The site on this eukaryotic peptidylprolyl isomerase posed a mixed chemical problem. Aromatic and aliphatic side chains lay among glutamines, a tyrosine hydroxyl and exposed backbone, so a binder had to cover a greasy surface while accommodating polar groups that would otherwise bond to water.

Target sequence: MGVEKEVIQAGTGPKPVPGQNVTVHCTGYGKNGDLSQKFWSTKDPGQQPFTFKIGQGQVIKGWDEGVLGMQLGEVARLRCTPDYAYGAGGFPAWGIQPNSALVFEIEVLRAQ

Starting antibody Fv: VH: QVQLQESGPGLVKPSETLSLTCTVSGFSLSGYYLHWVRQAPGKGLEWLGVIHSEGNKHYNTPFTSRLTISVDTSKNQFSLKLSSVTAADTAVYYCARADGSAFDHWGQGTLVTVSS VL: EIVLTQSPDFQSVTPKEKVTITCRASQSVKNYLHWYQQKPDQSPKLLIKHASTLESGIPSRFSGSGSGTDFTLTINSLEAEDAATYYCQQSDHFPFTFGQGTKLEIK

Computed backbone of the complex, before any changes:
């Protein structure tokens, strides 16, 4: 499986349905190949919660498939294989090497 | 076929906000990164910032207090807002696509003039 | 911030001659150095990525070399259409930076 979920905090209610707009907080890990090291967060200065239409291929596969399994208020870690994250290109300036597995800690703030 | 097209007002008054949209097509947003680059008349290229389809972004240091870059994935649109503009912000503004490194496709560019 | 310094700033060259443009980075950027061509009133066009990889559709007379801090763009057998300004750009560190440009004219 290209994405594996570990629940950190349980949510409530139904999971998102493909086509809904989902708003999340996210912290990404895997800087320089170290899955404990942050490369980015929606909570960093100048960032904001992110809204996307789920199940439509508009975001990386790890999010698109992983967040479908998450309830409102849930906090979970999504461990993504490279092809479910930033793939062969990576992003060197963010410290994401080519073919990096990444972890995203996601909190579902809204689903509508 | 990969396409990027900048749009927005060509004239902006000092102290106001410059607002541009980049509409893209021909590629999966999640596989690439959208950058904003500008070029003052007769000058070199200046990188402004980057955003990815999950909204993760980074701004060039001088712009962190004035620049907002955003994405609307459902519309294949990226936006740039630059507040409190002065004549120094007069430039051709480009959006460009990268796979994490090089800018392999560029929009046509749009000239924004800051003048009263 | 990584400063990229190109040499020369300007060069006037006879057709069919070989042209060499250098780019020096203030610290290592590994192979994350890229070259662009920009003609008047046009967008930049990618020529070379990752120091030495020729972009699809770019003539083979263009080549790139180097790593770390010292990079070279070479144009073998210059053609009239190659009159343009050339920029190097690094993507190893934020902020991304460009060299100041090298303008080539054809005699």

All structures and changes in binding were computed, and none was measured. Residues were numbered sequentially along each chain, not by an antibody scheme. Each variant was compared with the working design, the best one up to that point.

## Variant 1

Predicted affinity fell sharply with alanine in place of heavy-chain Tyr59 and arginine in place of heavy-chain Gly100. The tyrosine had only grazed target Gly46, and the glycine had lain beside target Gly90, Phe91 and Pro92. Arginine may have needed more room, but no reliable complex emerged to show this.

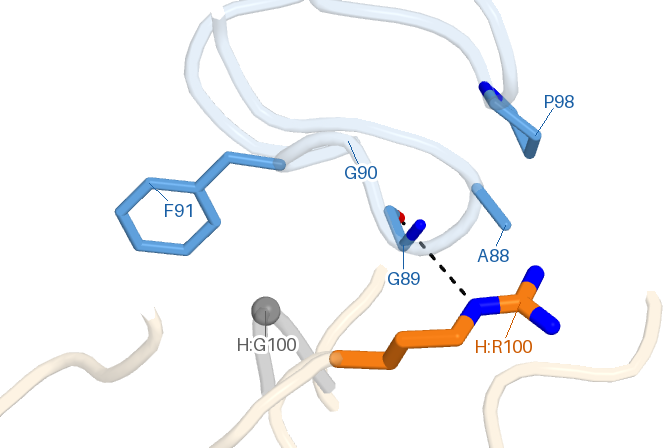
Arginine in place of heavy-chain Gly100 near target Gly89, Gly90 and Phe91, with the old residue gray, the new orange and the target blue. Dashes in these pictures mark polar contacts in a single prediction; the description keeps to bonds found in a majority of the models.

## Variant 2

The takeaway for valine in place of both heavy-chain Ser53 and Glu54 was much weaker predicted binding. The glutamate had rested against target Val59, Ile60 and Trp63 and hydrogen-bonded to the Ile60 backbone. A valine side chain cannot make that bond, a plausible cost, although the variant could not be placed with confidence.

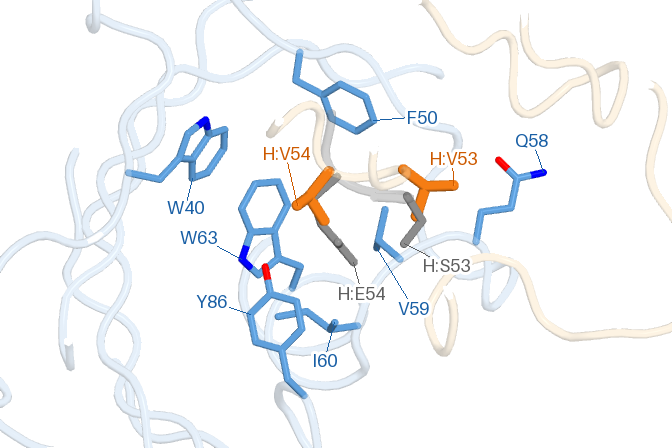
Valine in place of heavy-chain Ser53 and Glu54, near target Val59, Ile60 and Trp63.

## Variant 3

The computed verdict on methionine in place of light-chain Tyr32 and tyrosine in place of light-chain Ser91 was greatly reduced binding. Tyr32 had leaned on target Pro92, a common ring-to-ring pairing, while the serine had skimmed target Pro92 and Ala93. With no dependable binding geometry, lost packing and new crowding both remained guesses.

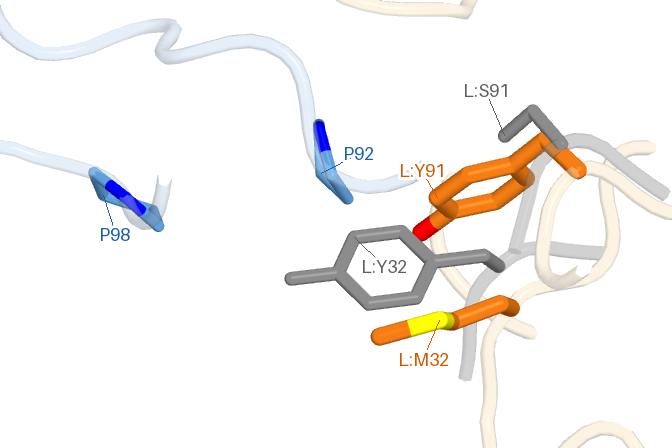
Methionine in place of light-chain Tyr32 and tyrosine in place of light-chain Ser91, near target Pro92 and Pro98.

## Variant 4

With tryptophan in place of both heavy-chain His52 and Asn56, recognition was predicted to deteriorate badly. In CDR-H2, the histidine had packed against target Tyr86, and the asparagine had hydrogen-bonded to it while touching target Trp40 and Trp94. The new pose was uncertain, perhaps because two indoles overfilled this aromatic corner.

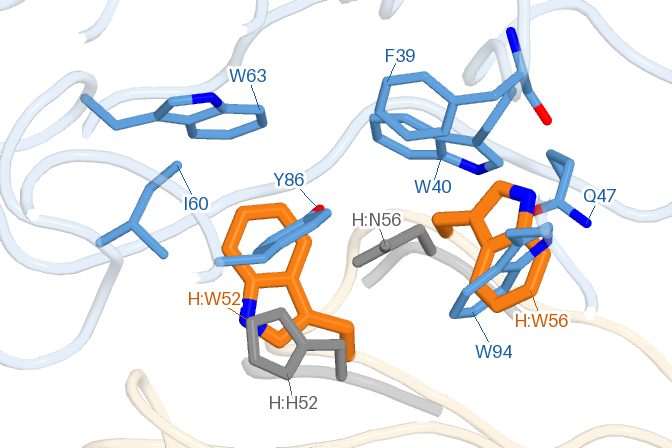
Tryptophan in place of heavy-chain His52 and Asn56, laid onto the earlier pose near target Trp40, Tyr86 and Trp94.

## Variant 5

Modelled affinity after phenylalanine in place of heavy-chain Tyr33 and arginine in place of heavy-chain Lys57 was greatly improved, and both entered the working design. The CDR-H1 ring gave up a hydrogen bond to the target Gly90 backbone, kept target Phe91 and Trp94, and gained target Tyr86. Arginine only brushed the surface, losing the lysine's backbone bond to target Gln47. Better aromatic packing was a plausible cause, but neither substitution was tested alone.

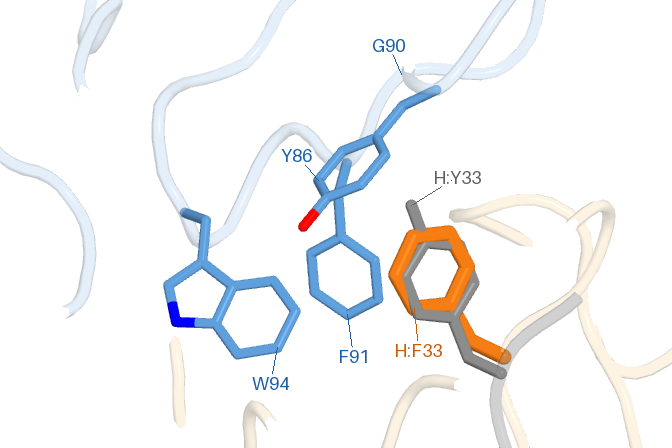
Phenylalanine in place of heavy-chain Tyr33, near target Tyr86, Gly90, Phe91 and Trp94.

## Variant 6

For arginine in place of heavy-chain Asn56 and leucine in place of light-chain Phe94, the takeaway was a steep predicted loss. Leucine kept the ring's partners, target Phe91, Ala93 and Trp94. Arginine reached target Phe39, bonding to its backbone, but dropped the bond to target Tyr86. Partly burying a charge among these rings may have outweighed the new contacts.

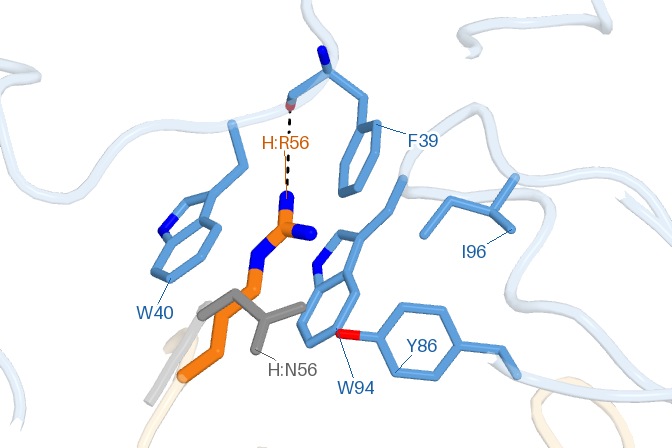
Arginine in place of heavy-chain Asn56, near target Phe39, Trp40, Tyr86 and Trp94.

## Variant 7

The verdict on valine in place of heavy-chain Ser53 and tyrosine in place of heavy-chain Glu54 was far poorer predicted binding. Tyrosine extended to target Phe104 but forfeited the bond to the target Ile60 backbone, and valine merely grazed target Phe50. Heavy-chain Ser30 and Val71 also lost packing, suggesting that deeper reach came at the expense of the surrounding fit.

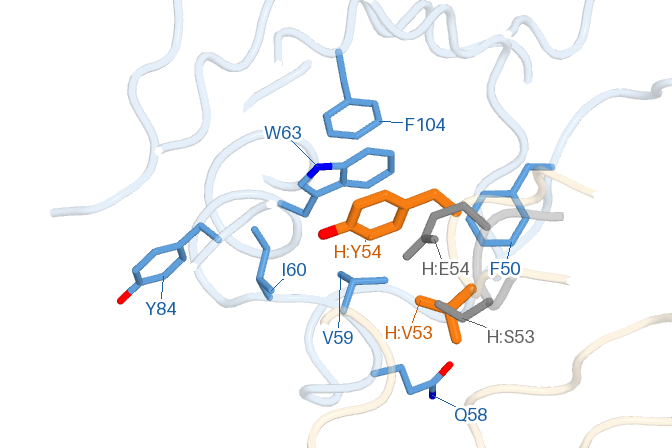
Valine in place of heavy-chain Ser53 and tyrosine in place of heavy-chain Glu54, near target Phe50, Ile60 and Phe104.

## Variant 8

Given serine in place of heavy-chain Gly55 and isoleucine in place of light-chain Phe94, recognition was expected to worsen greatly. Serine settled against target Phe50, but isoleucine lost the ring's contact with target Trp94. Despite new hydrogen bonds elsewhere, heavy-chain Ser30 and Glu54 both came off target Val59. Either loss could have mattered.

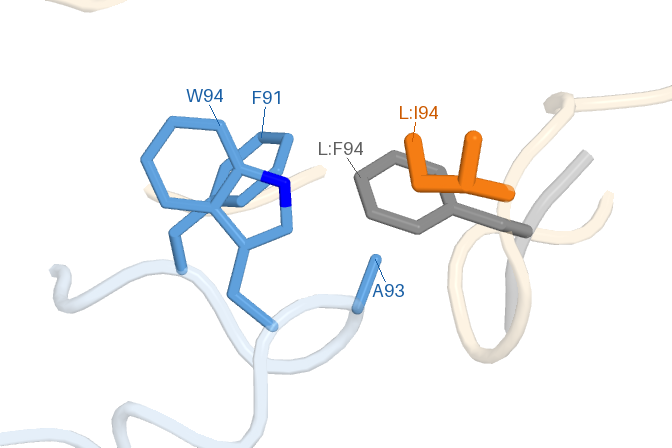
Isoleucine in place of light-chain Phe94, near target Phe91, Ala93 and Trp94.

## Variant 9

Computed affinity after isoleucine in place of heavy-chain Glu54 and phenylalanine in place of heavy-chain His58 was much reduced. The new ring, like the histidine, scarcely reached target Trp94. Isoleucine added packing against target Tyr86 and Phe104 but could not bond to the target Ile60 backbone. Extra hydrophobic contact apparently did not replace that polar anchor.

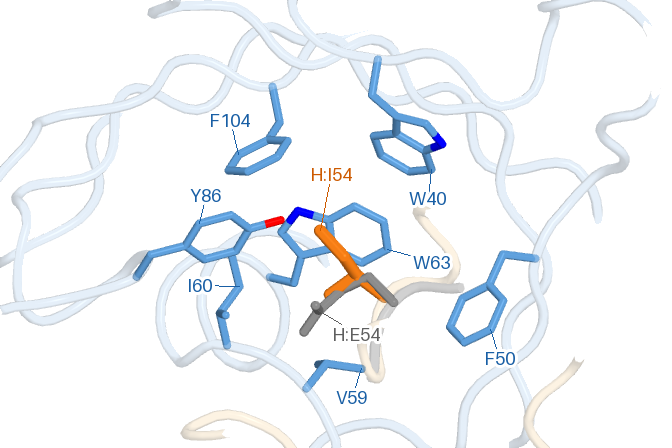
Isoleucine in place of heavy-chain Glu54, near target Ile60, Trp63, Tyr86 and Phe104.

## Variant 10

The takeaway for isoleucine in place of heavy-chain Gly100 and valine in place of light-chain Asp92 was a large drop in modelled binding. Isoleucine met target Gly89, while valine stayed as marginal as the aspartate beside target Pro92 and Ala93. The contacts did not explain the drop.

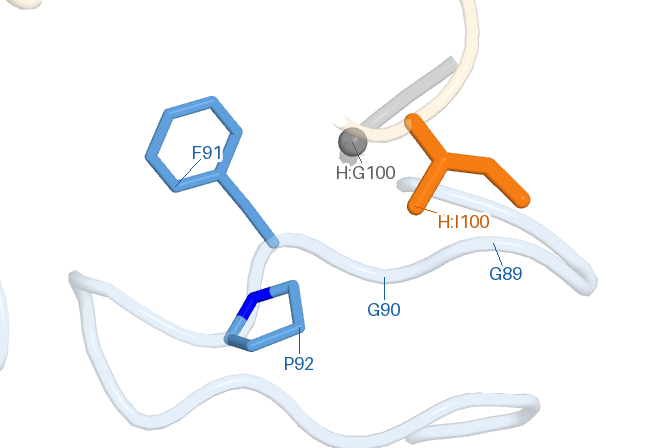
Isoleucine in place of heavy-chain Gly100, near target Gly89, Gly90, Phe91 and Pro92.

## Variant 11

On aspartate in place of heavy-chain Phe33 and tyrosine in place of heavy-chain Ser53, the predicted verdict was much weaker binding. Tyrosine gained packing against target Val59 and Ile60, which heavy-chain Ser30 lost. Aspartate retained target Phe91 but gave up target Tyr86 and Trp94. A small carboxylate probably suited this aromatic patch poorly.

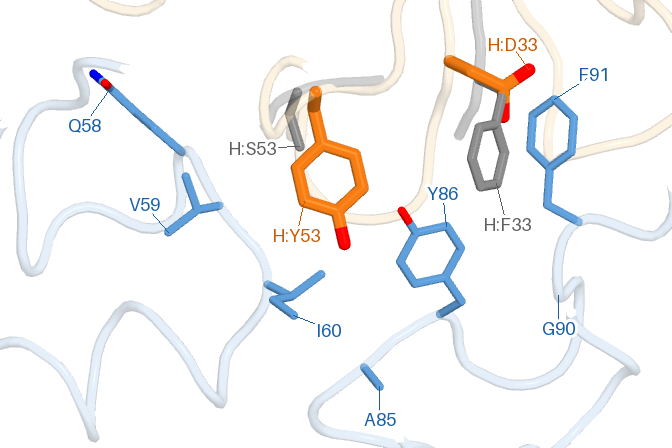
Aspartate in place of heavy-chain Phe33 and tyrosine in place of heavy-chain Ser53, near target Val59, Ile60, Tyr86 and Phe91.

## Variant 12

With arginine in place of heavy-chain Ser53 and threonine in place of light-chain Tyr32, recognition was predicted to decline steeply. A long cation replaced a small residue beside target Val59 and Ile60, and the ring against target Pro92 was removed. No trustworthy pose was available to distinguish their effects.

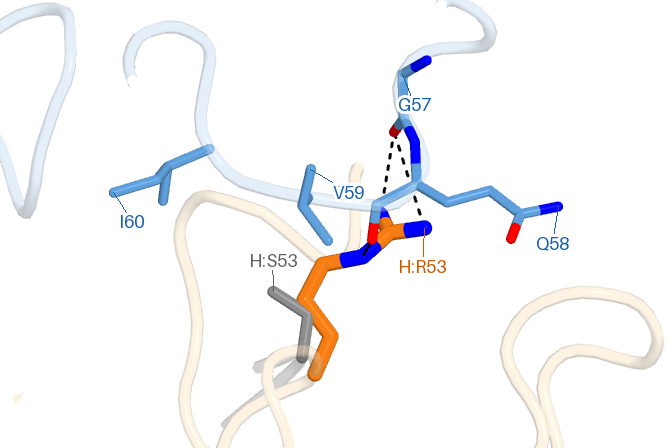
Arginine in place of heavy-chain Ser53, near target Gly57, Gln58, Val59 and Ile60.

## Variant 13

Predicted affinity after asparagine in place of heavy-chain His52 and methionine in place of light-chain Phe96 improved, and both were carried forward. Asparagine hydrogen-bonded to target Tyr86, where histidine had only packed, and heavy-chain Asn56 released its own bond to that tyrosine. Methionine kept target Phe91 but lost target Ala93. Heavy-chain Ser28 and Ser30 gained bonds to the target backbone at Gly57 and Ile60, so the benefit may have come from a rearranged polar network.

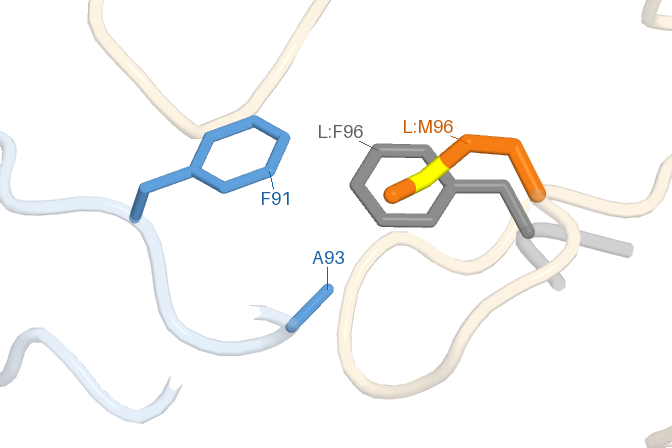
Methionine in place of light-chain Phe96, near target Phe91 and Ala93.

## Variant 14

For isoleucine in place of heavy-chain Phe33 and leucine in place of light-chain Tyr32, the takeaway was weaker computed binding. Leucine still met target Pro92, but isoleucine held only target Phe91, losing target Tyr86 and Trp94. Heavy-chain His35 and light-chain Met96 also came away from that phenylalanine. A branched side chain seemed unable to span the patch as a flat ring had.

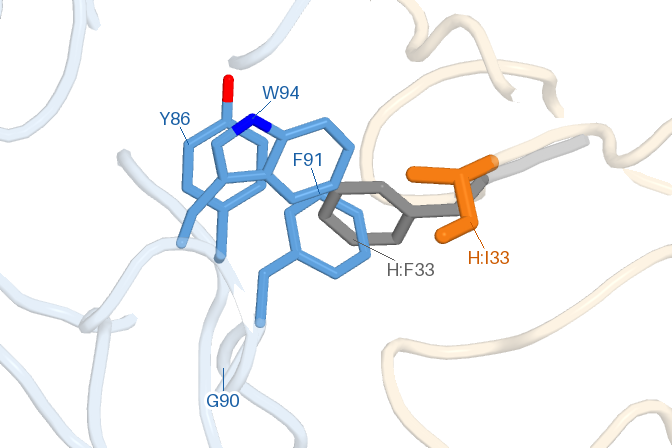
Isoleucine in place of heavy-chain Phe33, near target Tyr86, Phe91 and Trp94.

## Variant 15

The verdict on methionine in place of heavy-chain Asn56 and leucine in place of light-chain Phe94 was improved predicted binding, and the pair joined the working design. Methionine surrendered a hydrogen bond to target Trp40 but lay against target Phe39, Trp40 and Trp94, while leucine preserved the ring's partners. The same leucine had accompanied arginine in the steep loss of variant 6. That pointed to a preference for a neutral chain among these rings, although the backgrounds differed.

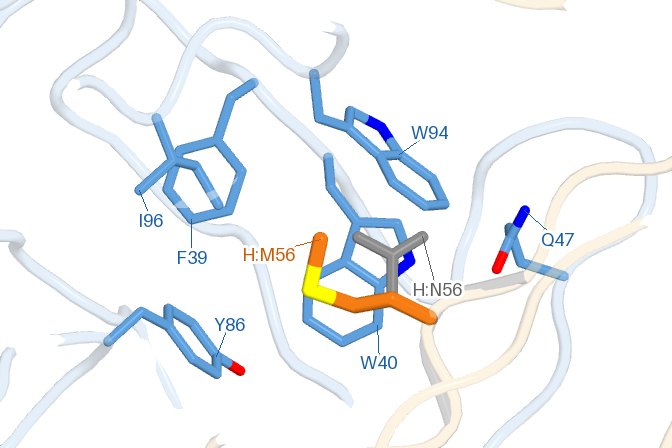
Methionine in place of heavy-chain Asn56, near target Phe39, Trp40 and Trp94.

## Variant 16

Given arginine in place of heavy-chain Ser30 and aspartate in place of heavy-chain Met56, recognition was expected to deteriorate severely. The serine had touched target Val59, and the methionine target Phe39, Trp40 and Trp94. Neither replacement kept a stable contact, and the binder shifted, losing the backbone bond from heavy-chain Ser74 to target Gln58. Charge was probably ill suited to these nonpolar surfaces.

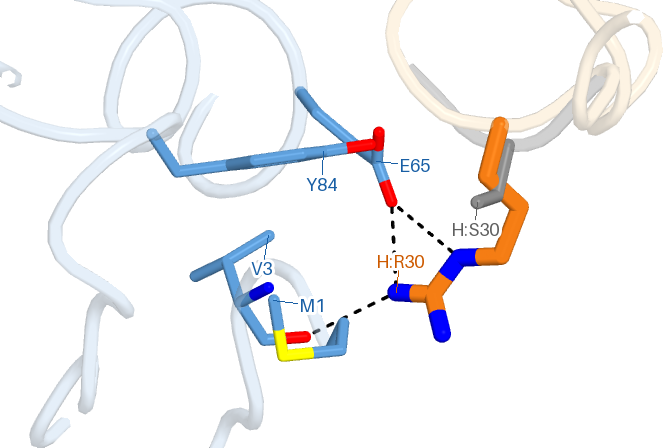
Arginine in place of heavy-chain Ser30, with the old binder laid onto the new pose and target Met1, Val3, Glu65 and Tyr84 drawn.

## Variant 17

Modelled affinity after methionine in place of heavy-chain Glu54 and isoleucine in place of heavy-chain Met56 was far lower. The glutamate had by then bonded to both target Tyr86 and the target Ile60 backbone. Methionine gained target Phe50 but made neither bond, and the shorter isoleucine missed target Phe39. Lost polar anchoring and lost reach may both have contributed.

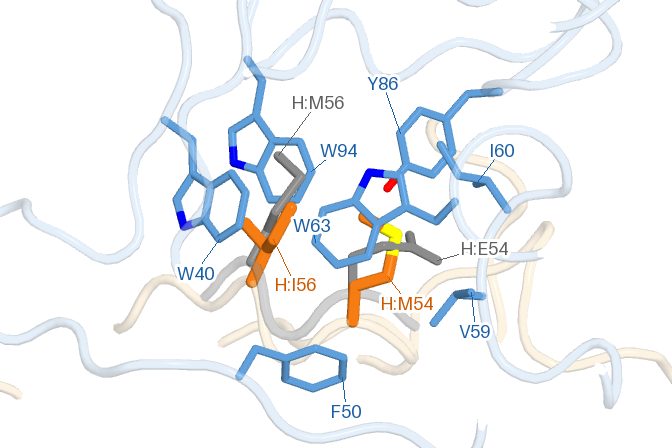
Methionine in place of heavy-chain Glu54 and isoleucine in place of heavy-chain Met56, near target Trp40, Ile60, Tyr86 and Trp94.

## Variant 18

The takeaway for serine in place of heavy-chain Met56 and phenylalanine in place of light-chain Asp92 was reduced predicted binding. Serine hydrogen-bonded to target Trp40 and still touched target Trp94, but fell short of target Phe39. The new light-chain ring only skimmed target Pro92 and Ala93, as aspartate had. The hydrogen bond apparently did not repay the lost packing.

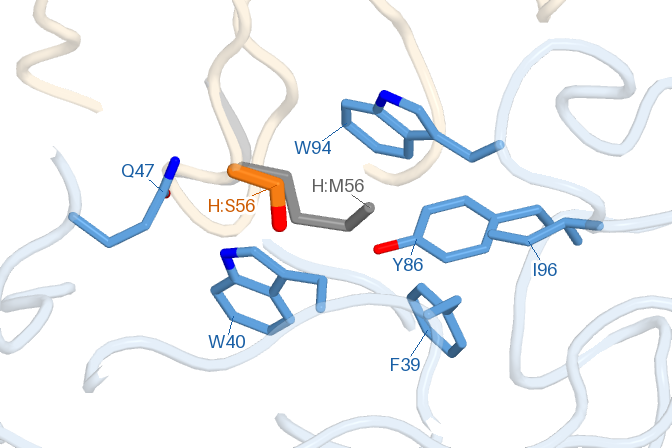
Serine in place of heavy-chain Met56, near target Phe39, Trp40 and Trp94.

## The final design

Variant 15 was the best overall, with a confidently modelled interface and far better predicted binding than the start. It carried heavy-chain Phe33, Asn52, Met56 and Arg57, and light-chain Leu94 and Met96.

Final sequence: VH: QVQLQESGPGLVKPSETLSLTCTVSGFSLSGYFLHWVRQAPGKGLEWLGVINSEGMRHYNTPFTSRLTISVDTSKNQFSLKLSSVTAADTAVYYCARADGSAFDHWGQGTLVTVSS VL: EIVLTQSPDFQSVTPKEKVTITCRASQSVKNYLHWYQQKPDQSPKLLIKHASTLESGIPSRFSGSGSGTDFTLTINSLEAEDAATYYCQQSDHLPMTFGQGTKLEIK

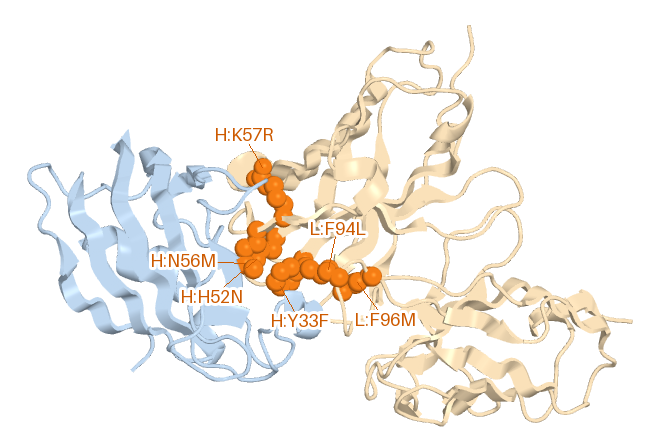
The whole final complex, with the target pale blue, the binder pale orange and side chains that differ from the start as orange spheres.

## What the predictions favored

Substitutions came in pairs, so preferences at single positions remained inferences. The predictions favored nonpolar side chains against the target's rings: phenylalanine at heavy-chain 33 against target Tyr86 and Phe91, and a long, flexible methionine at heavy-chain 56 across target Phe39, Trp40 and Trp94. Heavy-chain Val50 and light-chain Tyr32, Leu94 and Met96 covered the target stretch from Phe91 to Trp94.

They also favored polar partners within that greasy surface. Heavy-chain Glu54 bonded to the target Ile60 backbone and, along with heavy-chain Asn52, to target Tyr86. Heavy-chain Arg57 engaged target Gln47 and Gln48, while heavy-chain framework residues Thr73 and Ser74 held target Gln58.

The predictions disfavored every variant that traded heavy-chain Glu54 for a more hydrophobic residue, even when packing increased. The same held for variants that enlarged heavy-chain Ser53, Gly55 or Gly100, removed the ring at heavy-chain 33 or light-chain 32, or put a charge at heavy-chain 56.